Nanobody mutants against a winged helix-turn-helix target

The target, a winged helix-turn-helix protein: MSTLNNENLLKPKSQQERVIAVCSDGKYRTLDDIQREIKKRFNQFDTTPAISAKLRETGRLFKYGYVKDKYHKINEKTKKACYYYTLKRVSNERS

The starting nanobody, numbered sequentially rather than by an antibody scheme: DVQLQASGGGSVQAGGSLRLSCVASQNISKFLQLGWYRQVPGSQRERVALIRGGSTTYAGSVEGRFTISRDNAKNSIYLQMNNLKPEDSAVYYCRAMSYQIYWGQGTQVTVSS

In silico complex, binder last:
Amino acid sequence: MSTLNNENLLKPKSQQERVIAVCSDGKYRTLDDIQREIKKRFNQFDTTPAISAKLRETGRLFKYGYVKDKYHKINEKTKKACYYYTLKRVSNERS
Amino acid sequence: DVQLQASGGGSVQAGGSLRLSCVASQNISKFLQLGWYRQVPGSQRERVALIRGGSTTYAGSVEGRFTISRDNAKNSIYLQMNNLKPEDSAVYYCRAMSYQIYWGQGTQVTVSS
């Protein structure tokens, strides 16, 4: 199974790699938080729709060795769902 | 998207039994893993039981008392919980994994002494 190494995660060369680098550290984040972290770490602006699209490419993520997890919370005032995302290593989930 | 519906929770005295069910909206034969997790307030969800391929594994605290099983024809997974203890009180979640992880909404189990 092919995975990204530490060097690729420190210097990602694609939007997919930036999303993986931010989302694979064990924290759950909203799309807005992922966008802010990509800007902070890599000085790149990825739109939240583009980030969401990369997270929907679950077969490709799996080939890189990652499985997507998400959950939501309902904001009690707005009644709207807020979604949180992370990527977990497939090897860790199989043990 | 896959939906998982967990049920079968309730209140029971210590030493009693409960059977949890989880129905999936899609064919469960396609998942790489099927499992049950549990959570008490303030703690992380912990793995209770897992099916992967033809193998099952259990948390040490439940081994010998709990049995995970599946029925592909009913798109369902089950957790038979015997000899329940107050420490087993938690919200129980079914989980399915393929290229992504899917969770049920949980079912409360309360074991009184």
């Amino acid at each position: 199974m092919s995975t990204l190494n530490n060097e690729n995660l420190l210097k990602p060369k694609s939007q997919q790699e930036r999303v993986i680098a931010v989302c694979s550290d064990g924290k759950y984040r909203t799309l807005d938080d992922i966008q802010r972290e990509i800007k902070k770490r890599f000085n790149q602006f990825d739109t939240t729709p583009a980030i969401s699209a990369k997270l929907r490419e679950t077969g490709r993520l799996f080939k890189y060795g990652y499985v997507k997890d998400k959950y939501h919370k309902i904001n009690e005032k707005t009644k709207k769902a807020c979604y949180y995302y992370t990527l977990k290593r497939v090897s860790n989930e199989r043990s | 998207d896959v939906q998982l519906q967990a049920s079968g929770g309730g209140s029971v005295q210590a030493g009693g039994s409960l059977r949890l069910s989880c129905v999936a909206s899609q064919n469960i034969s396609k998942f790489l893993q099927l499992g049950w997790y549990r959570q008490v307030p303030g703690s992380q969800r912990e793995r209770v039981a897992l099916i992967r391929g033809g193998s099952t594994t259990y948390a040490g605290s439940v081994e010998g008392r709990f049995t995970i099983s599946r029925d592909n024809a009913k798109n369902s997974i089950y957790l038979q919980m015997n000899n329940l203890k107050p420490e087993d009180s938690a919200v129980y979640y079914c989980r399915a994994m393929s290229y992504q992880i899917y969770w049920g909404q949980g079912t409360q189990v309360t074991v009184s002494s």

The site comprised the target's helical residues T58, G59, F62, E93 and R94, strand residues V67, K68, D69, K70 and K88, and loop residue S95. All structures and effects on binding here were computed, not measured. Every replacement was made in the nanobody, on top of the best design so far, the incumbent.

The first mutant combined R95K and I101E in CDR3. R95 had formed a salt bridge with target E93, near the like-charged K88, while I101 lay against target V67 and D69 and made a backbone hydrogen bond with K68. The variant was predicted to be a far worse binder than the starting design. No reliable pose emerged. A glutamate beside the target's D69 could be repulsive, but the pair left the blame unassigned.

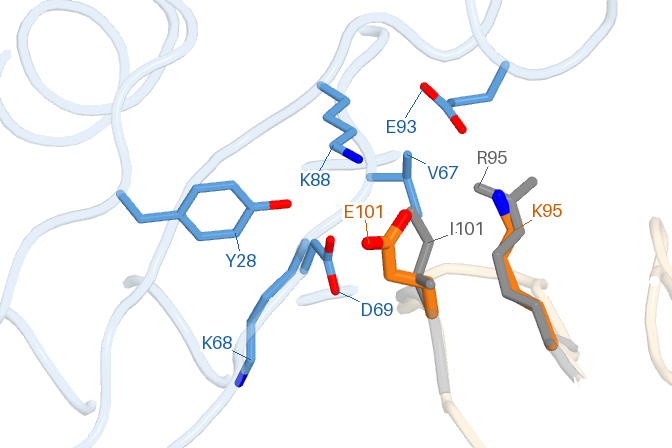
I101E and R95K, overlaid on the earlier pose near target V67, K68, D69, K88 and E93, with old side chains gray, new ones orange and the target blue. Only one of the repeated predictions is pictured each time, with dashes for its possible hydrogen bonds; a bond that most other predictions lack is treated as absent in the text.

G53N changed a CDR2 glycine that had no steady contact with the target. Against the incumbent, the computed result was roughly a tie. The asparagine found no partner either, which probably explained the indifference, and the glycine stayed.

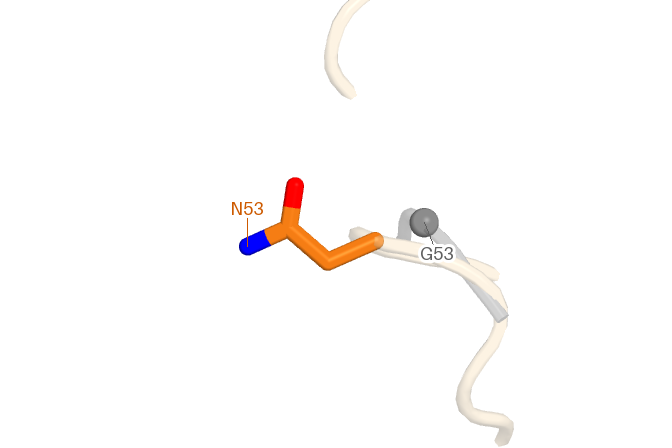
G53N, with no target residue close enough to draw.

L50K and Y99F came together. L50 in CDR2 had made no lasting contact, whereas Y99 in CDR3 rested on target T58, G59 and F62. Swapped into the incumbent, the pair boosted predicted binding, and this became the new incumbent. K50 donated hydrogen bonds to the backbone of target R94 and S95, while F99 kept the tyrosine's packing. The lysine's new bonds looked the likelier cause, though this mutant alone could not show that.

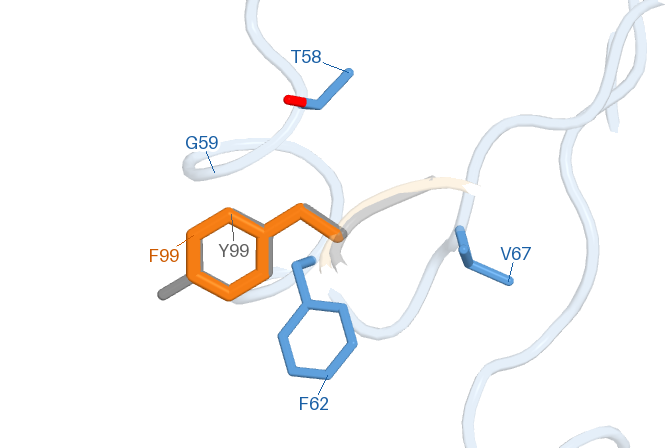
Y99F with target T58, G59, F62 and V67.

K50E reversed the charge of the lysine that bonded to the target's R94 and S95 backbone. The variant was expected to be less able to bind. E50 had no steady contact, and framework residue R47 also lost its hydrogen bond to target S95. A carboxylate cannot donate to backbone carbonyls, which may explain why the lysine was preferred.

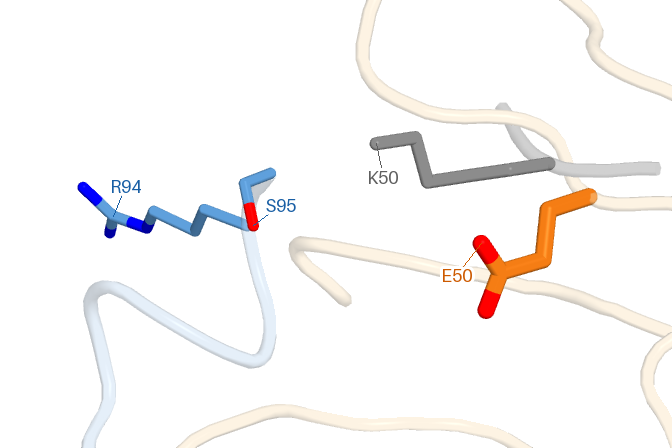
K50E with target R94 and S95.

Q33E altered a CDR1 glutamine that hydrogen-bonded to the backbone of target E93. Predicted binding went down sharply. E33 only grazed E93. The replacement preserved the shape but traded an amide donor for a negative charge beside an acidic residue, and either could have hurt.

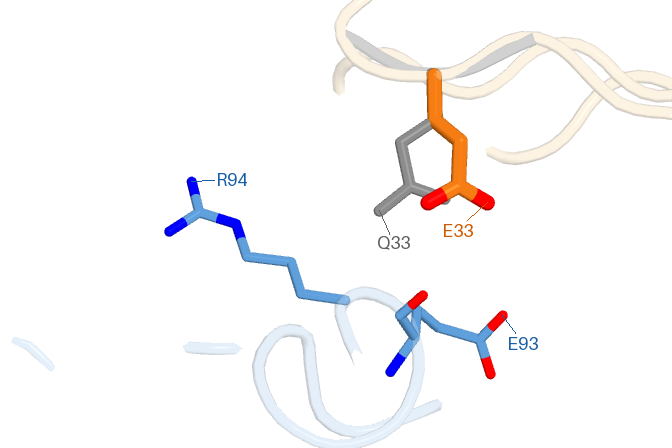
Q33E with target E93 and R94.

I101M replaced the isoleucine lying on target V67 and D69, its backbone bonded to K68. This binder was a weaker predicted hit than the incumbent. Methionine kept those contacts and reached target K88 and E93, and the nanobody's F99 gained a backbone bond to K68, although Q100 left target T58. More contact did not help, perhaps because a flexible chain fitted less well than branched isoleucine.

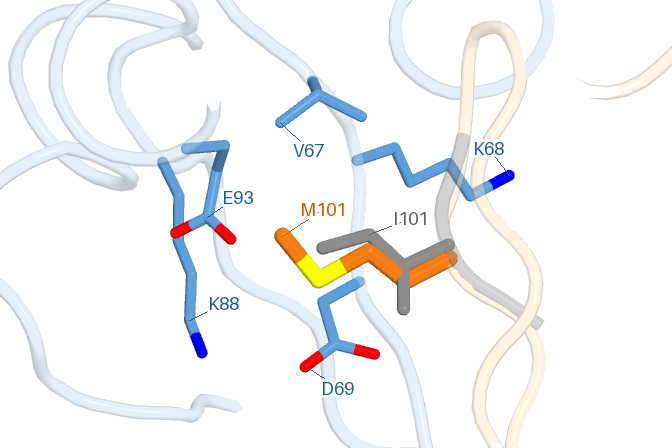
I101M with target V67, K68, D69, K88 and E93.

R95K was then tried alone, at the arginine paired with target E93. The variant was modelled as a better binder and took over as incumbent. Lysine kept the salt bridge, the nanobody's I101 now also touched E93, and Q100 slipped off target T58. The smaller cation may have let CDR3 settle more comfortably. This also pointed to I101E as the problem in the first mutant.

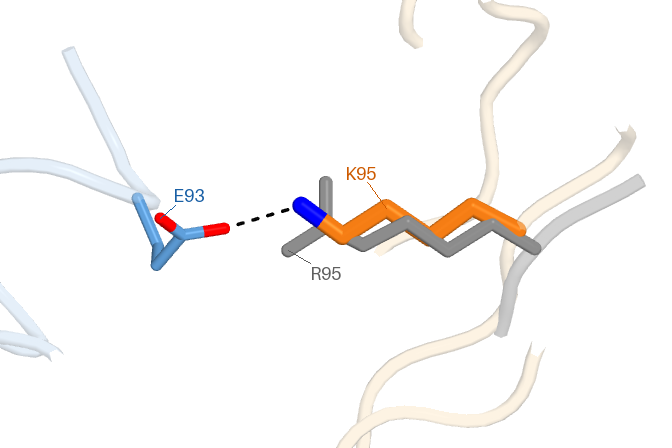
R95K with target E93.

K50N and I101Y changed the lysine bonded to the target's R94 and S95 backbone and the isoleucine covering target V67, D69 and E93. The predicted advantage went to the incumbent by a wide margin. N50 merely brushed S95. Y101 added contact with K88 and a hydrogen bond to E93, but the nanobody's K95 and M97 both lost hold of E93. Asparagine was probably too short, and tyrosine may have crowded its neighbours.

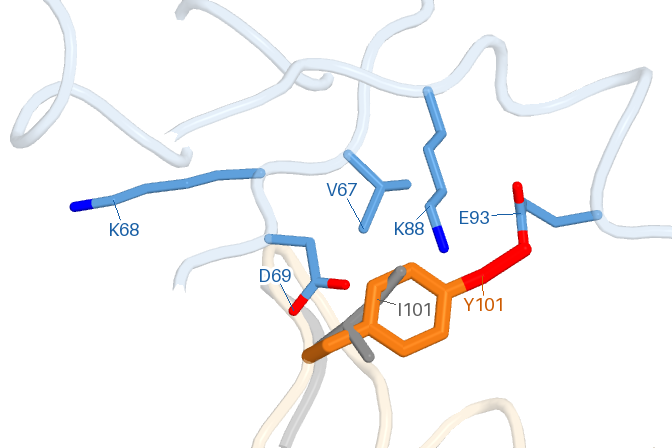
I101Y with target V67, K68, D69, K88 and E93.

K95F and F99L replaced the salt-bridge partner of target E93 and the ring on target T58, G59 and F62. Together they severely impaired predicted binding. The model gave no trustworthy pose. Phenylalanine cannot pair with a glutamate, and leucine offers less flat surface than a ring, so both were suspects.

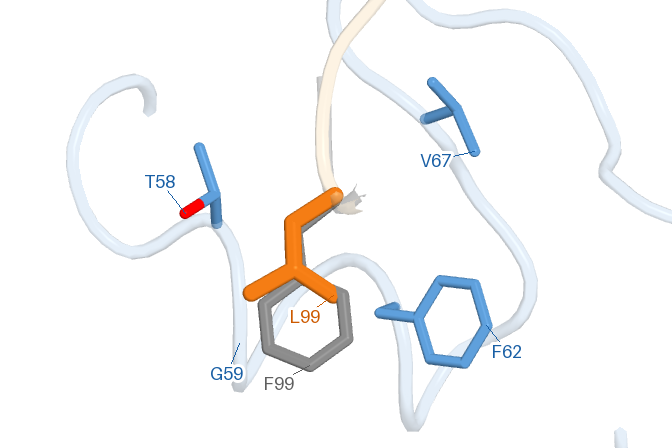
F99L with target T58, G59, F62 and V67.

M97I was paired with F99L, both in CDR3. M97 had packed against target V67 and E93, and F99 against target T58, G59 and F62. The mutant was expected to be much less able to bind. I97 lost V67 and L99 lost G59, although the nanobody's Q100 regained T58. Both side chains apparently fell short of the surface their predecessors covered, but their shares could not be separated.

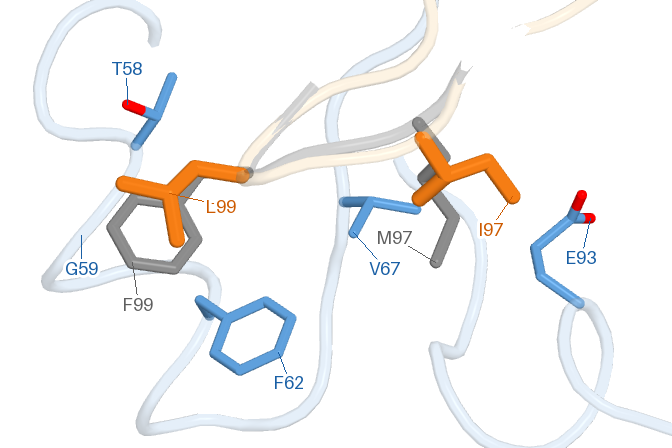
F99L and M97I with target T58, G59, F62, V67 and E93.

S98F and I101P changed a CDR3 serine that skimmed target F62 and V67 and the isoleucine whose backbone bonded to target K68. Computed binding fell steeply. No dependable pose was found. Proline lacks a backbone NH and could have broken the pairing with the target's strand, though the bulky phenylalanine may have contributed.

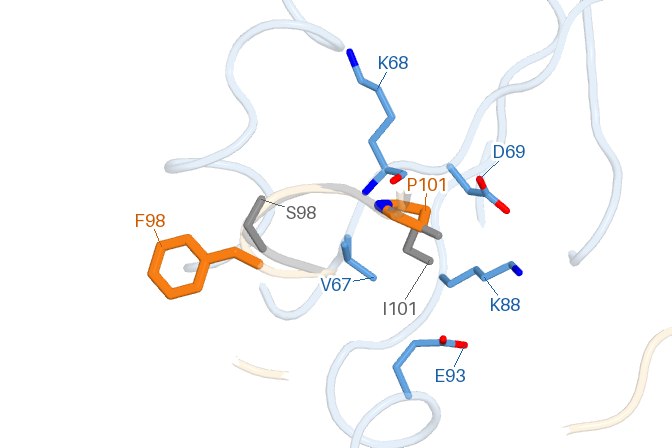
I101P and S98F, overlaid on the earlier pose near target V67, K68, D69, K88 and E93.

F99Y restored the hydroxyl on the ring facing target T58, G59 and F62. This binder was a comparable predicted hit to the incumbent, which stayed. Tyrosine packed on the same residues, while the nanobody's I101 lost touch with target E93. Either ring seemed to serve, suggesting that L50K had supplied the earlier gain.

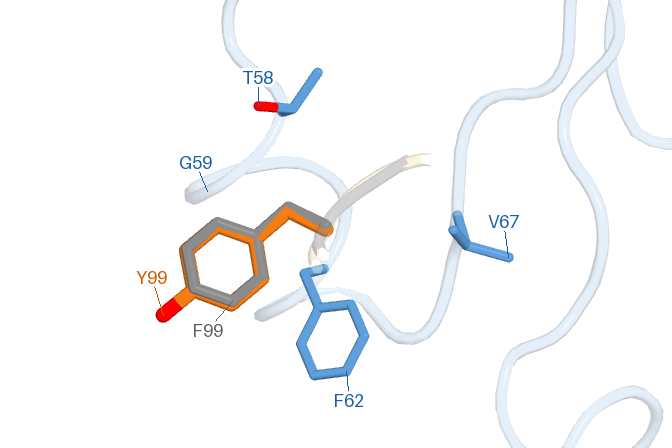
F99Y with target T58, G59, F62 and V67.

S98W put tryptophan in place of the serine at the fringe of target F62 and V67. The variant was predicted to be a worse binder than the incumbent. Tryptophan touched those residues just as faintly, so the contacts did not explain the loss.

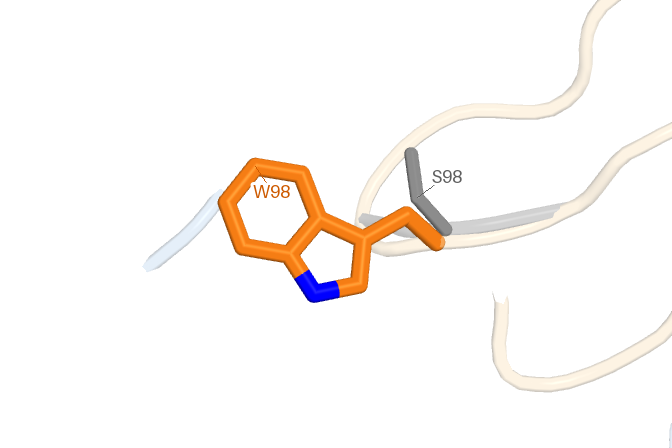
S98W, with no target residue near enough to draw.

K50E and I101D put acids in place of the lysine bonded to target R94 and S95 and the isoleucine on target V67, D69 and E93. The computed comparison strongly favored the incumbent. The mutant had no convincing pose. K50E had already been unfavorable alone, and aspartate near the target's D69 and E93 probably compounded the damage.

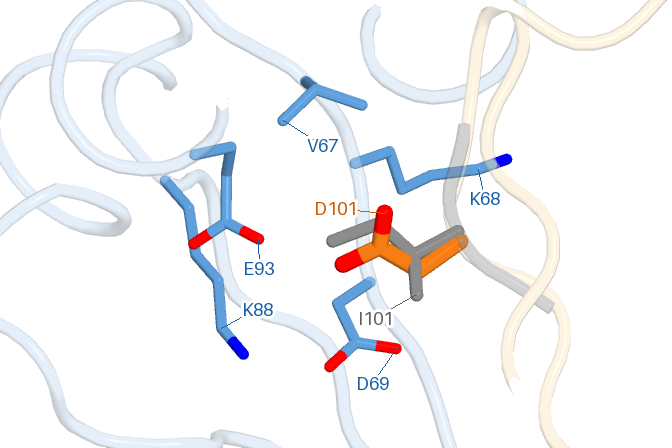
I101D, overlaid on the earlier pose near target V67, K68, D69, K88 and E93.

K50R and F99L changed the donor to the target's R94 and S95 backbone and the ring over target T58, G59 and F62. In the incumbent, they greatly weakened predicted binding. R50 kept the hydrogen bonds and the nanobody's R52 picked up one to R94, but L99 again missed G59. Leucine was the stronger suspect, since every mutant carrying it had fared badly, though it was never tested alone.

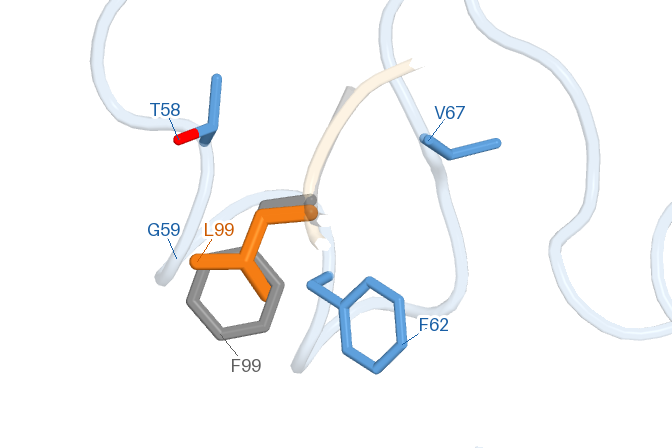
F99L beside target T58, G59, F62 and V67.

Q33A came with F99Y. Q33 had bonded to the backbone of target E93 and leaned on R94, while F99 covered target T58, G59 and F62. The variant was expected to be far less able to bind. A33 made no steady contact, and Y99 packed as before. Since F99Y alone had been neutral, losing the glutamine was the likely cause.

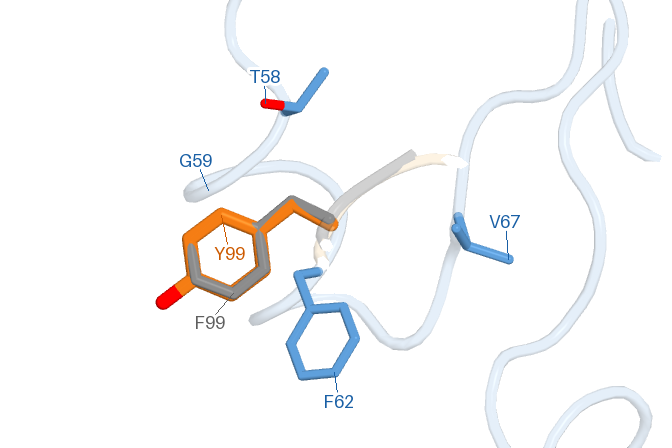
F99Y beside target T58, G59, F62 and V67.

R52D was combined with S98H. R52 in CDR2 had packed against target R94 despite their like charges, and S98 only skimmed target F62 and V67. Predicted binding went up, and the mutant became the incumbent. D52 kept the packing and formed a salt bridge with R94, which the nanobody's M97 now also touched, while H98 remained peripheral. Turning repulsion into attraction was the plausible reason, although neither replacement was isolated.

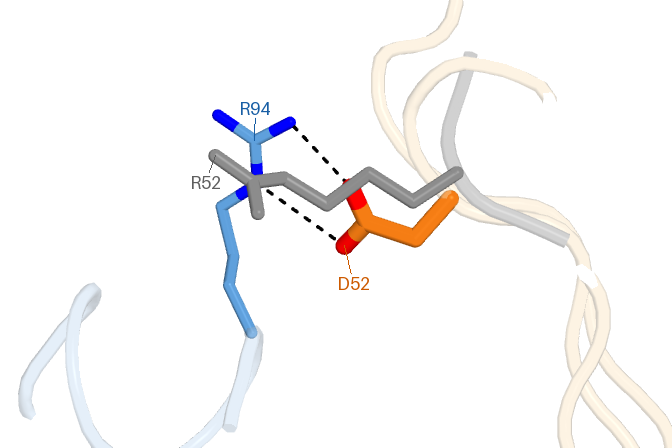
R52D with target R94.

That mutant was the best overall, carrying L50K, R52D, R95K, S98H and Y99F. It had a confidently modelled interface and was predicted to bind far better than the start.

The final sequence: DVQLQASGGGSVQAGGSLRLSCVASQNISKFLQLGWYRQVPGSQRERVAKIDGGSTTYAGSVEGRFTISRDNAKNSIYLQMNNLKPEDSAVYYCKAMHFQIYWGQGTQVTVSS

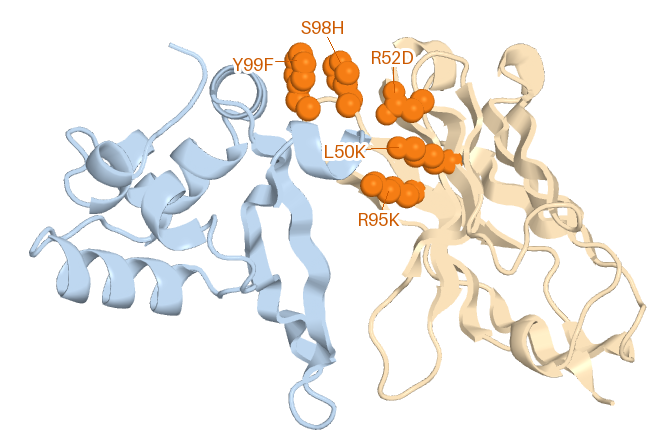
The final complex, with the target pale blue, the nanobody pale orange and the changed side chains as orange spheres.

Overall, the predictions favored polar partners for the target's E93 to S95 stretch: glutamine at nanobody position 33 and a long cationic donor at 50 for the backbone, lysine at 95 for E93, and probably an acid at 52 for R94. In CDR3 they favored an aromatic ring at 99 over target T58, G59 and F62, and isoleucine at 101 with its backbone paired to target K68. Methionine at 97 bridged target V67 and E93, though it was never changed alone. The nanobody's D1, L32, R47 and W103 also contacted target K70, F62, S95 and D69, respectively, but went untested.

The predictions argued against acids at nanobody positions 33, 50 and 101, alanine at 33, tryptophan at 98 and methionine at 101. On evidence from paired replacements only, they also disfavored leucine at 99, phenylalanine at 95, and proline or tyrosine at 101. Matching charge and preserving backbone hydrogen bonds appeared to matter more than adding bulk.